# Nanobody against a 14-3-3 domain-containing protein: substitution notes

The target is a 14-3-3 domain-containing protein from the ostracod Darwinula stevensoni, and the sequence used here may be only one domain of it. 14-3-3 proteins are best known for binding phosphorylated partner proteins.

Target sequence: MQPTHPIRLALALNFSVFYYEIFHAPDRARQLAKEALDDAKVELDTLKEHSSKDSTLIMQLLRDKITLWTSENQELGDEQPEGRDN

The binder is a nanobody, a single antibody domain that reaches its target mainly through three loops, CDR1, CDR2 and CDR3. Its residues are numbered sequentially along the chain shown, not by an antibody scheme.

Starting binder sequence: QVQLVESGGGLVQAGGSLRLSCAASGYTSSINVMGWYRQAPGKERELVAGIDLGDGYTYYADSVKGRFTISRDNAKNTVYLQMNSLKPEDTAVYYCAAADIGYPTFRYWGQGTQVTVSS

In silico complex, binder last:
């Protein structure tokens, strides 16, 4: 399924929420959401494709979640997420 | 249409060990996370351990870290909970749970297996 497909984006959104809310793993939740967004952006740029209204909406929801979760996680990453601490 | 069957519960003395098993059957191809909850009398159900069936990421509640280990066999639809150094506060009904790729929460639940730890 292509990275910009609305179903693939919705699955990524739901799975990222699972990690955040159920596993209490904000770094993995943000990583999953960011990877889905980045893959979709690369496809749109590379293939010169138009984004559907559904895909655009879900991509915005993913961005909103990353922003919210970044502000709620005050330990690291406000300035530059460079990788995981050991 | 997913069925979860737990086994391995019982009575054990404090300091002892038990191994719980959970087998998933039915339409299991969309299951991407499995885990164990427990519910002690008068308390709410709490997540004890979970495992991502895709990449093997594991979650443990703080109260069980270092004592419990979640694992899976090579088939991705069966998980185990090895419970070591058991304490009376681990006494609960333990439920297997599974999450569907389409849902942001655990969707399927087993009937539960009793674990009783005597002092």
């Amino acid at each position: 399924m292509q990275p910009t497909h609305p179903i693939r984006l919705a699955l990524a959104l739901n799975f990222s929420v699972f990690y955040y809310e159920i596993f209490h793993a904000p770094d993995r939740a943000r990583q999953l959401a960011k990877e889905a967004l980045d893959d979709a952006k690369v496809e749109l740029d590379t293939l010169k494709e138009h984004s559907s209204k559904d895909s655009t909406l879900i991509m915005q929801l993913l961005r909103d979640k990353i922003t919210l979760w970044t502000s709620e996680n005050q330990e690291l990453g406000d300035e530059q997420p460079e990788g995981r601490d050991n | 249409q997913v069925q979860l069957v737990e086994s391995g519960g019982g009575l054990v003395q404090a300091g002892g060990s038990l191994r719980l098993s959970c087998a998933a059957s039915g339409y299991t191809s969309s299951i991407n996370v499995m885990g164990w909850y427990r519910q002690a009398p008068g308390k709410e159900r709490e997540l004890v351990a979970g495992i991502d069936l895709g990449d093997g990421y594991t979650y443990y509640a703080d109260s069980v870290k270092g004592r419990f280990t979640i694992s899976r066999d090579n088939a991705k639809n069966t998980v185990y909970l090895q419970m070591n150094s058991l304490k009376p506060e681990d006494t609960a009904v333990y439920y297997c749970a599974a999450a569907d790729i389409g849902y942001p929460t655990f969707r399927y639940w087993g009937q539960g297996t009793q674990v009783t730890v005597s002092s």

The site on the target is a largely helical surface. Leu11, Asn14, Phe15, Val17, Phe18, Tyr19, Ile22, Phe23 and Arg28 lie in helices, and His24 and Ala25 in a loop between them. It is mostly greasy and rich in aromatic rings, with Asn14 and the positively charged Arg28 as polar features.

In the starting model, the binder's CDR1 residues Asn32 and Val33 cover target Phe15, and Val33 also reaches Phe18 and Phe23. Framework Leu47 rests on Ile22 and Phe23. From CDR2, Asp52 hydrogen-bonds to Tyr19, Asp55 forms a salt bridge with Arg28, and Tyr57 and Tyr59 contact Phe23. From CDR3, Ala99 and Phe106 lie against Phe18, Pro104 sits on Asn14 and Val17, and the backbone of Gly102 hydrogen-bonds to Asn14.

The structures and the binding effects alike are computed, not measured, and any of them may be mistaken. Each trial is compared with the reference, the best design so far.

Trial 1. The substitution is T105S, in CDR3 of the binder. Thr105 sits at the edge of the interface, making only slight contact with target Phe18 and Ile22. The variant ranks level with the reference, which stays as it is. Ser105 keeps the same marginal contacts. The two side chains share a hydroxyl and differ by one methyl group, probably too small a change to matter at the edge.

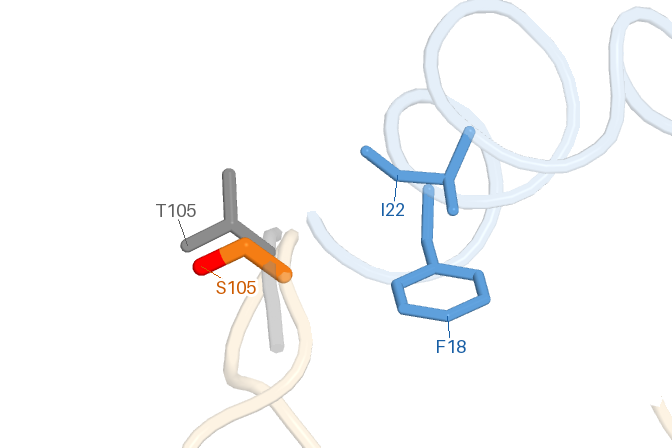
Close-up of T105S, with the old side chain in gray, the new one in orange and target residues Phe18 and Ile22 in blue. Only one of the repeated predictions is pictured each time, with dashes for its possible hydrogen bonds; the discussion ignores those that don't recur across predictions.

Trial 2. The substitution is F106M, also in CDR3. Phe106 lays its ring against target Phe18 and Ile22, in the greasy part of the site. This change is predicted to weaken binding, so the reference keeps Phe106. The model gives no trustworthy placement for the variant, so its contacts can't be read. Methionine is greasy too but has no aromatic ring, and losing that ring beside Phe18 may be the cost.

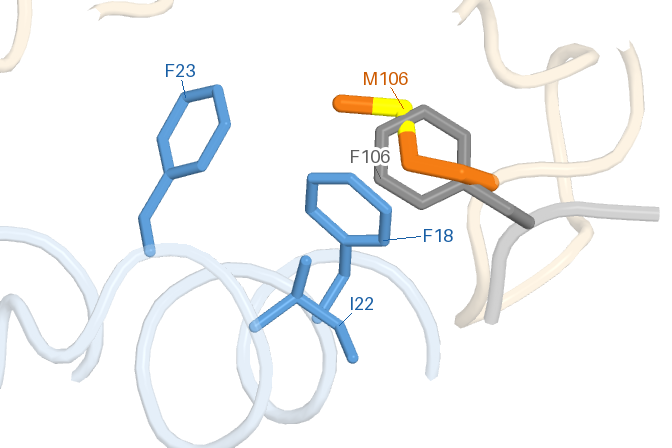
Close-up of F106M, with target residues Phe18, Ile22 and Phe23.

Trial 3. The substitution is I51M, in CDR2. Ile51 lies mostly out of reach of the target, with a faint contact to Phe23. No real change is predicted, and the reference stands. Met51 has the same faint contact with Phe23. Swapping one greasy side chain for another probably counts for little where the target is hardly touched.

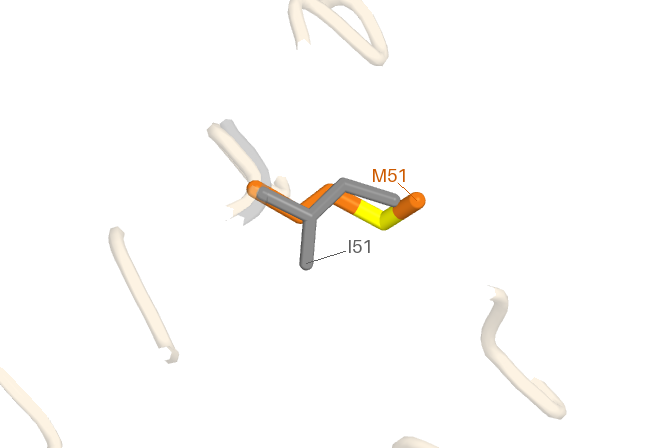
Close-up of I51M, where no target residue is close enough to be drawn.

Trial 4. The substitution is Y57R, in CDR2. Tyr57 is a broad contact, resting on target Tyr19, Phe23 and Arg28 at once. The outcome is a large predicted loss, and the reference is unchanged. No reliable pose comes out for the variant, so the reason has to be inferred. Arg57 brings a positive charge close to the target's own positive Arg28, and the two would be expected to repel.

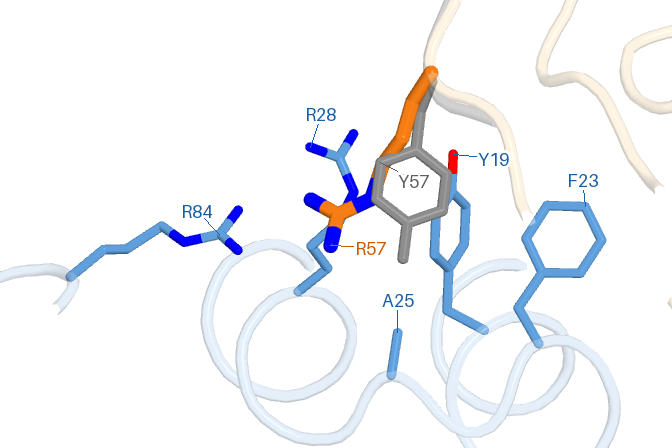
Close-up of Y57R, the variant laid onto the earlier design's pose, with target residues Tyr19, Phe23, Ala25, Arg28 and Arg84.

Trial 5. The substitution is Y103W, in CDR3. Tyr103 has only a light contact with target Asn14 and Phe18. The variant comes out even with the reference, which is kept. Trp103 touches the same two residues just as lightly, while the binder's Asp52 now also lies against Phe15. A larger aromatic ring probably adds little when it stays at the margin.

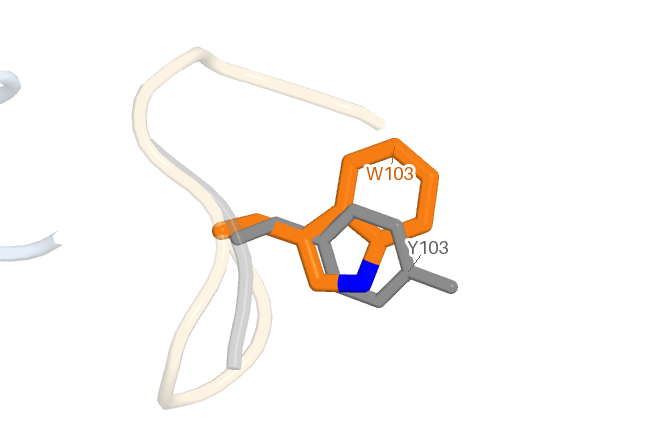
Close-up of Y103W, where no target residue is close enough to be drawn.

Trial 6. The substitution is D55Y, in CDR2. Asp55 forms a salt bridge with target Arg28, pairing a negative charge with a positive one. Replacing it is computed to be unfavorable, and Asp55 stays in the reference. The variant's pose is too uncertain to show what Tyr55 touches. Tyrosine normally carries no charge, so the likely cost is the lost partner for Arg28.

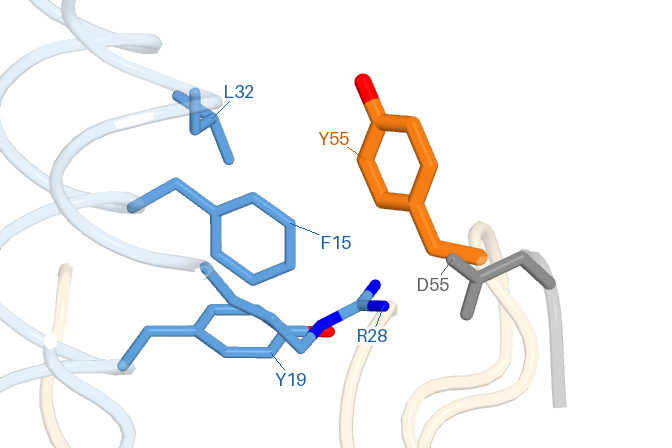
Close-up of D55Y, the variant laid onto the earlier design's pose, with target residues Phe15, Tyr19, Arg28 and Leu32.

Trial 7. The substitution is G50I, at the start of CDR2. Gly50 has no side chain beyond a hydrogen and only grazes target Phe23. The variant ranks worse than the reference, which is retained. Its placement isn't modelled with confidence, so no new contact can be cited. A bulky branched side chain where there was almost nothing may simply need more room than this spot offers.

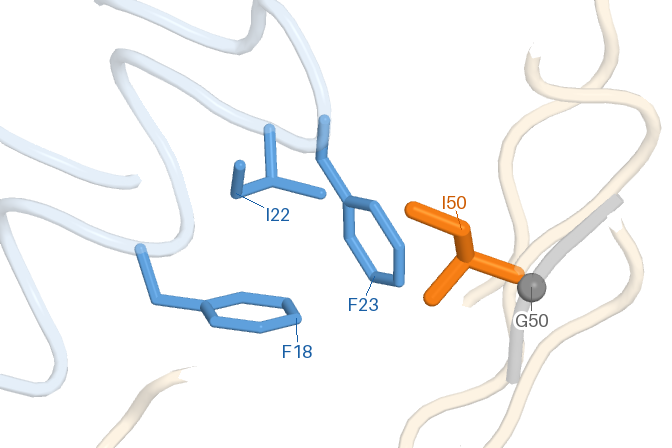
Close-up of G50I, the variant laid onto the earlier design's pose, with target residues Phe18, Ile22 and Phe23.

Trial 8. The substitution is D52E, in CDR2. Asp52 hydrogen-bonds to target Tyr19. A predicted loss follows, and the reference keeps Asp52. The model is unsure where the variant sits, which leaves the fate of that hydrogen bond unknown. Glutamate keeps the negative charge but is longer by one carbon, so length is the likely problem.

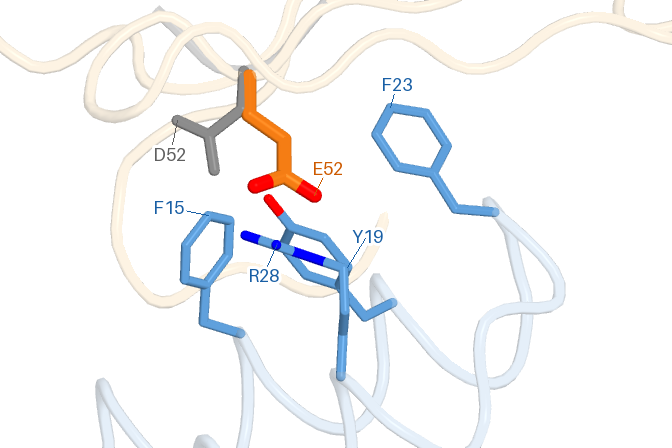
Close-up of D52E, the variant laid onto the earlier design's pose, with target residues Phe15, Tyr19, Phe23 and Arg28.

Trial 9. The substitution is F106Y, returning to the CDR3 position of trial 2. In the reference, Phe106 still rests on target Phe18 and Ile22. This variant ranks far worse, and the reference does not move. Again there is no dependable pose to read. Tyrosine keeps the aromatic ring but adds a polar hydroxyl, which may be poorly accommodated in such greasy surroundings.

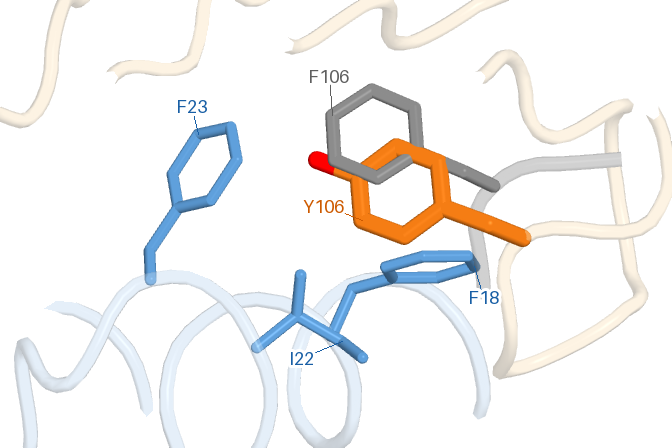
Close-up of F106Y, with target residues Phe18, Ile22 and Phe23.

Trial 10. The substitution is I101L, in CDR3. Ile101 has just a slight contact with target Leu11. The result is a predicted tie, so Ile101 remains in the reference. In the model, Leu101 lies against Phe15, and its backbone hydrogen-bonds to Asn14. Those added contacts would suggest a gain, and the model doesn't show why none appears.

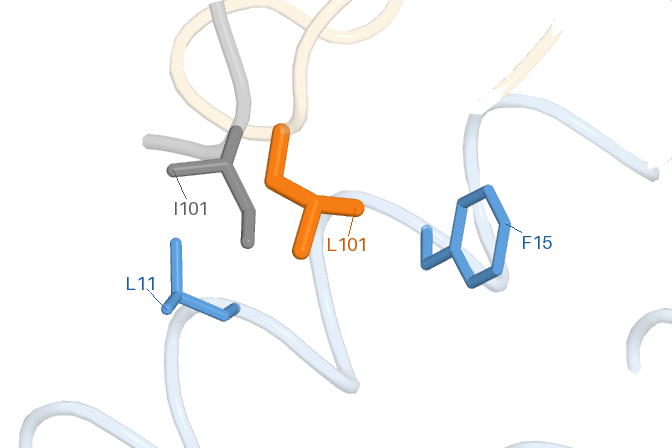
Close-up of I101L, with target residues Leu11 and Phe15.

Trial 11. The substitution is Y57T, at the CDR2 position of trial 4. Tyr57 covers target Tyr19, Phe23 and Arg28. The smaller side chain is predicted to weaken binding, and the reference stays put. Thr57 keeps only a slight contact with Phe23, and the whole binder shifts. Asn32 gains a hydrogen bond to Tyr19, Val33 moves onto Tyr19 and Asp52 onto Phe23, but Val33 leaves Phe15 and Leu47 leaves both Ile22 and Phe23. Threonine is probably too small to replace the broad contact of the tyrosine ring.

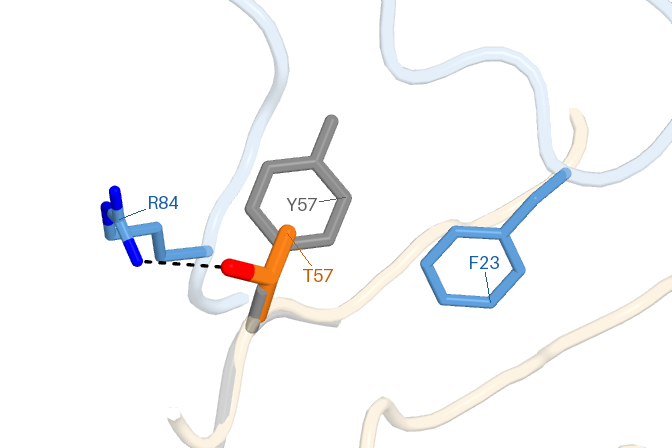
Close-up of Y57T, the old binder laid onto the new pose, with target residues Phe23 and Arg84.

Trial 12. The substitution is G50M, at the CDR2 position of trial 7. Gly50 barely meets target Phe23. A large predicted loss results, and glycine is kept in the reference. The pose is not reliable enough to assign contacts to Met50. Methionine is long and flexible where isoleucine is branched, and both rank worse, which fits a position with little room for a large side chain.

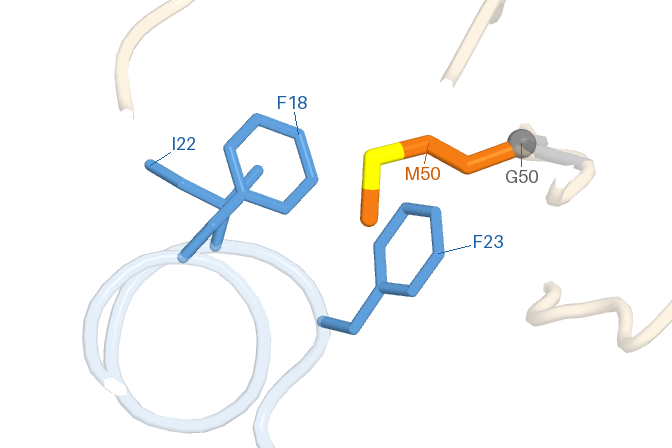
Close-up of G50M, the variant laid onto the earlier design's pose, with target residues Phe18, Ile22 and Phe23.

Trial 13. The substitution is D52L, at the CDR2 position of trial 8. Asp52 supplies the hydrogen bond to target Tyr19. The change is computed to be unfavorable, leaving the reference as before. There is no confident model of the variant's contacts. Leucine is close to aspartate in size but can't form a side-chain hydrogen bond, so the lost polar group is the likely reason.

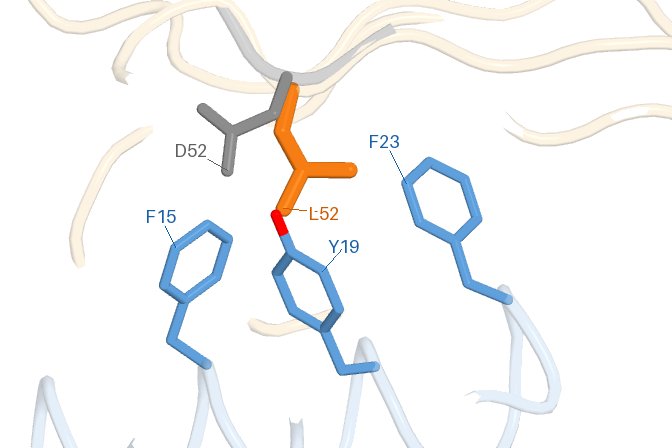
Close-up of D52L, the variant laid onto the earlier design's pose, with target residues Phe15, Tyr19 and Phe23.

Trial 14. The substitution is I101M, at the CDR3 position of trial 10. Ile101 only brushes target Leu11. The variant is predicted to strengthen binding and becomes the new reference, so Met101 is carried forward. Met101 lies against Phe15 and Phe18, and its backbone hydrogen-bonds to Asn14. Leu101 had the same backbone bond and the Phe15 contact without a gain, so the added reach of the longer methionine to Phe18 may be what helps.

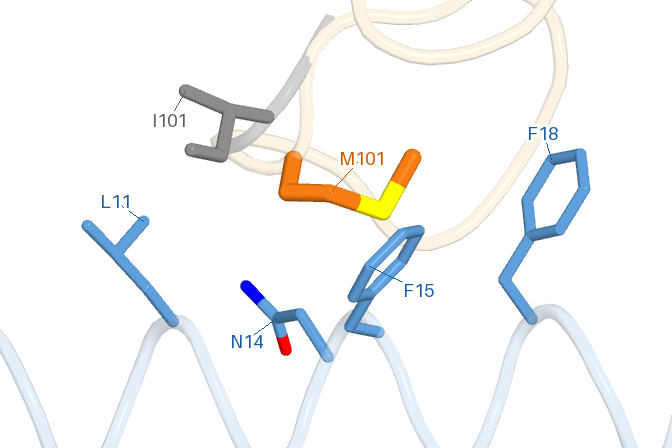
Close-up of I101M, with target residues Leu11, Asn14, Phe15 and Phe18.

Trial 15. The substitution is A99R, in CDR3, made on the reference that carries Met101. Ala99 is a small contact on target Phe18. This variant ranks better and replaces the reference, now with both Arg99 and Met101. Arg99 lies against Phe15 as well as Phe18, while the backbone hydrogen bond from Met101 to Asn14 disappears. The longer side chain covers more aromatic surface, which probably outweighs the lost bond.

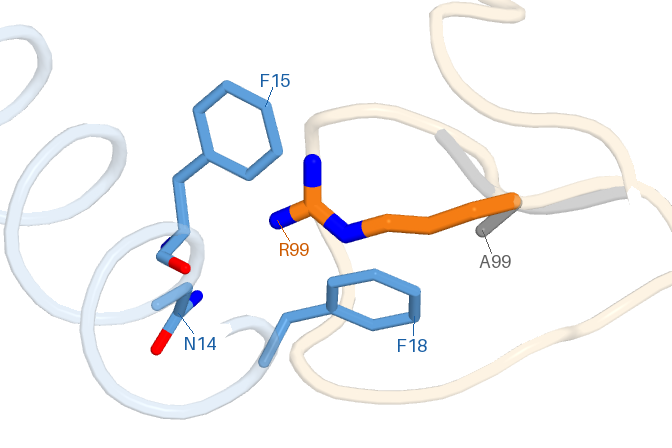
Close-up of A99R, with target residues Asn14, Phe15 and Phe18.

Trial 16. The substitution is N32I, in CDR1. Asn32 rests on target Phe15. The outcome is a predicted loss, and the reference keeps Asn32. Ile32 still lies against Phe15, but the backbone hydrogen bond from the binder's Gly102 to Asn14 is gone. That lost bond may account for the result, since the greasier side chain gains no new contact in exchange.

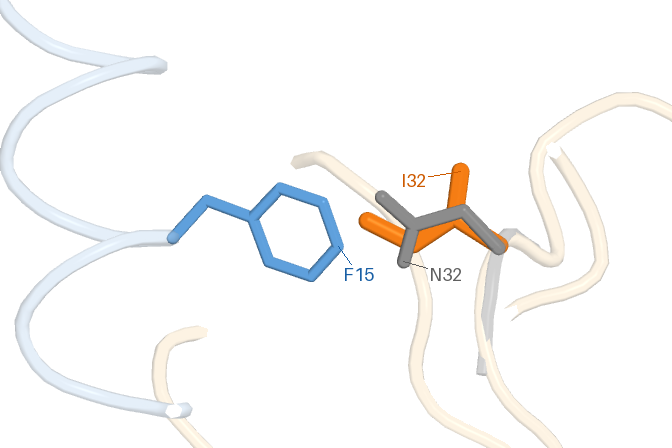
Close-up of N32I, with target residue Phe15.

The best design overall is the one from trial 15, which differs from the start by A99R/I101M. It ranks far better than the starting design, though its modelled interface is only moderately confident.

Final binder sequence: QVQLVESGGGLVQAGGSLRLSCAASGYTSSINVMGWYRQAPGKERELVAGIDLGDGYTYYADSVKGRFTISRDNAKNTVYLQMNSLKPEDTAVYYCAARDMGYPTFRYWGQGTQVTVSS

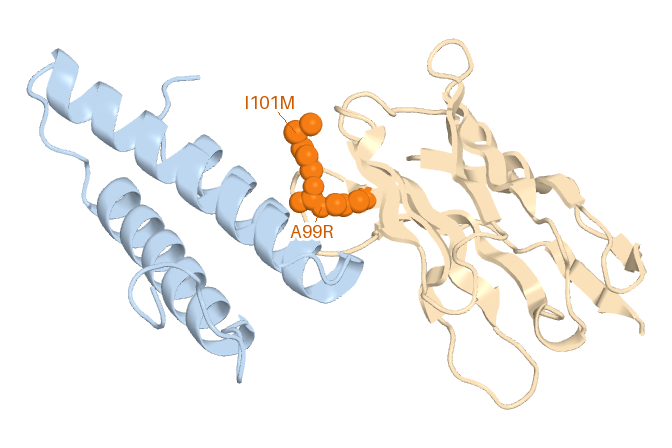
The whole final complex, with the target in pale blue, the binder in pale orange and the side chains that differ from the start, Arg99 and Met101, as orange spheres.

What this target wants from a binder, as far as the predictions go, is a snug greasy and aromatic surface with a few well-placed polar groups.

In CDR3, the predictions favor phenylalanine at 106, against target Phe18 and Ile22. Neither methionine nor tyrosine replaces it, so both the ring and the absence of a hydroxyl seem to matter. Nearby, a long side chain pays at two positions. Arg99 spans Phe15 and Phe18, though it was tried only with Met101 present. Met101 ranks better than isoleucine where leucine only ties, yet in the final model it rests on Leu11 alone, so the source of its benefit remains uncertain.

In CDR2, the predictions favor aspartate at 52, where glutamate and leucine both rank worse. This suggests that both its polar group and its short length count in meeting Tyr19; in the final model it also forms a salt bridge with Arg28. Asp55 pairs with Arg28 too, and an acid looks preferable there, though only tyrosine was tried instead. Position 57 wants a broad aromatic side chain over Tyr19, Phe23 and Arg28; threonine appears too small, and arginine brings an unwelcome positive charge. Position 50 is best left as glycine, since both large side chains tried there rank worse.

In CDR1, asparagine at 32 is favored over isoleucine, on the evidence of a single substitution. Positions 51, 103 and 105 hardly touch the target, and the conservative changes tried there make no predicted difference.

The things to avoid, then, are bulk at 50, a positive charge at 57, a hydroxyl on the ring at 106, and the loss of the acids that face Tyr19 and Arg28.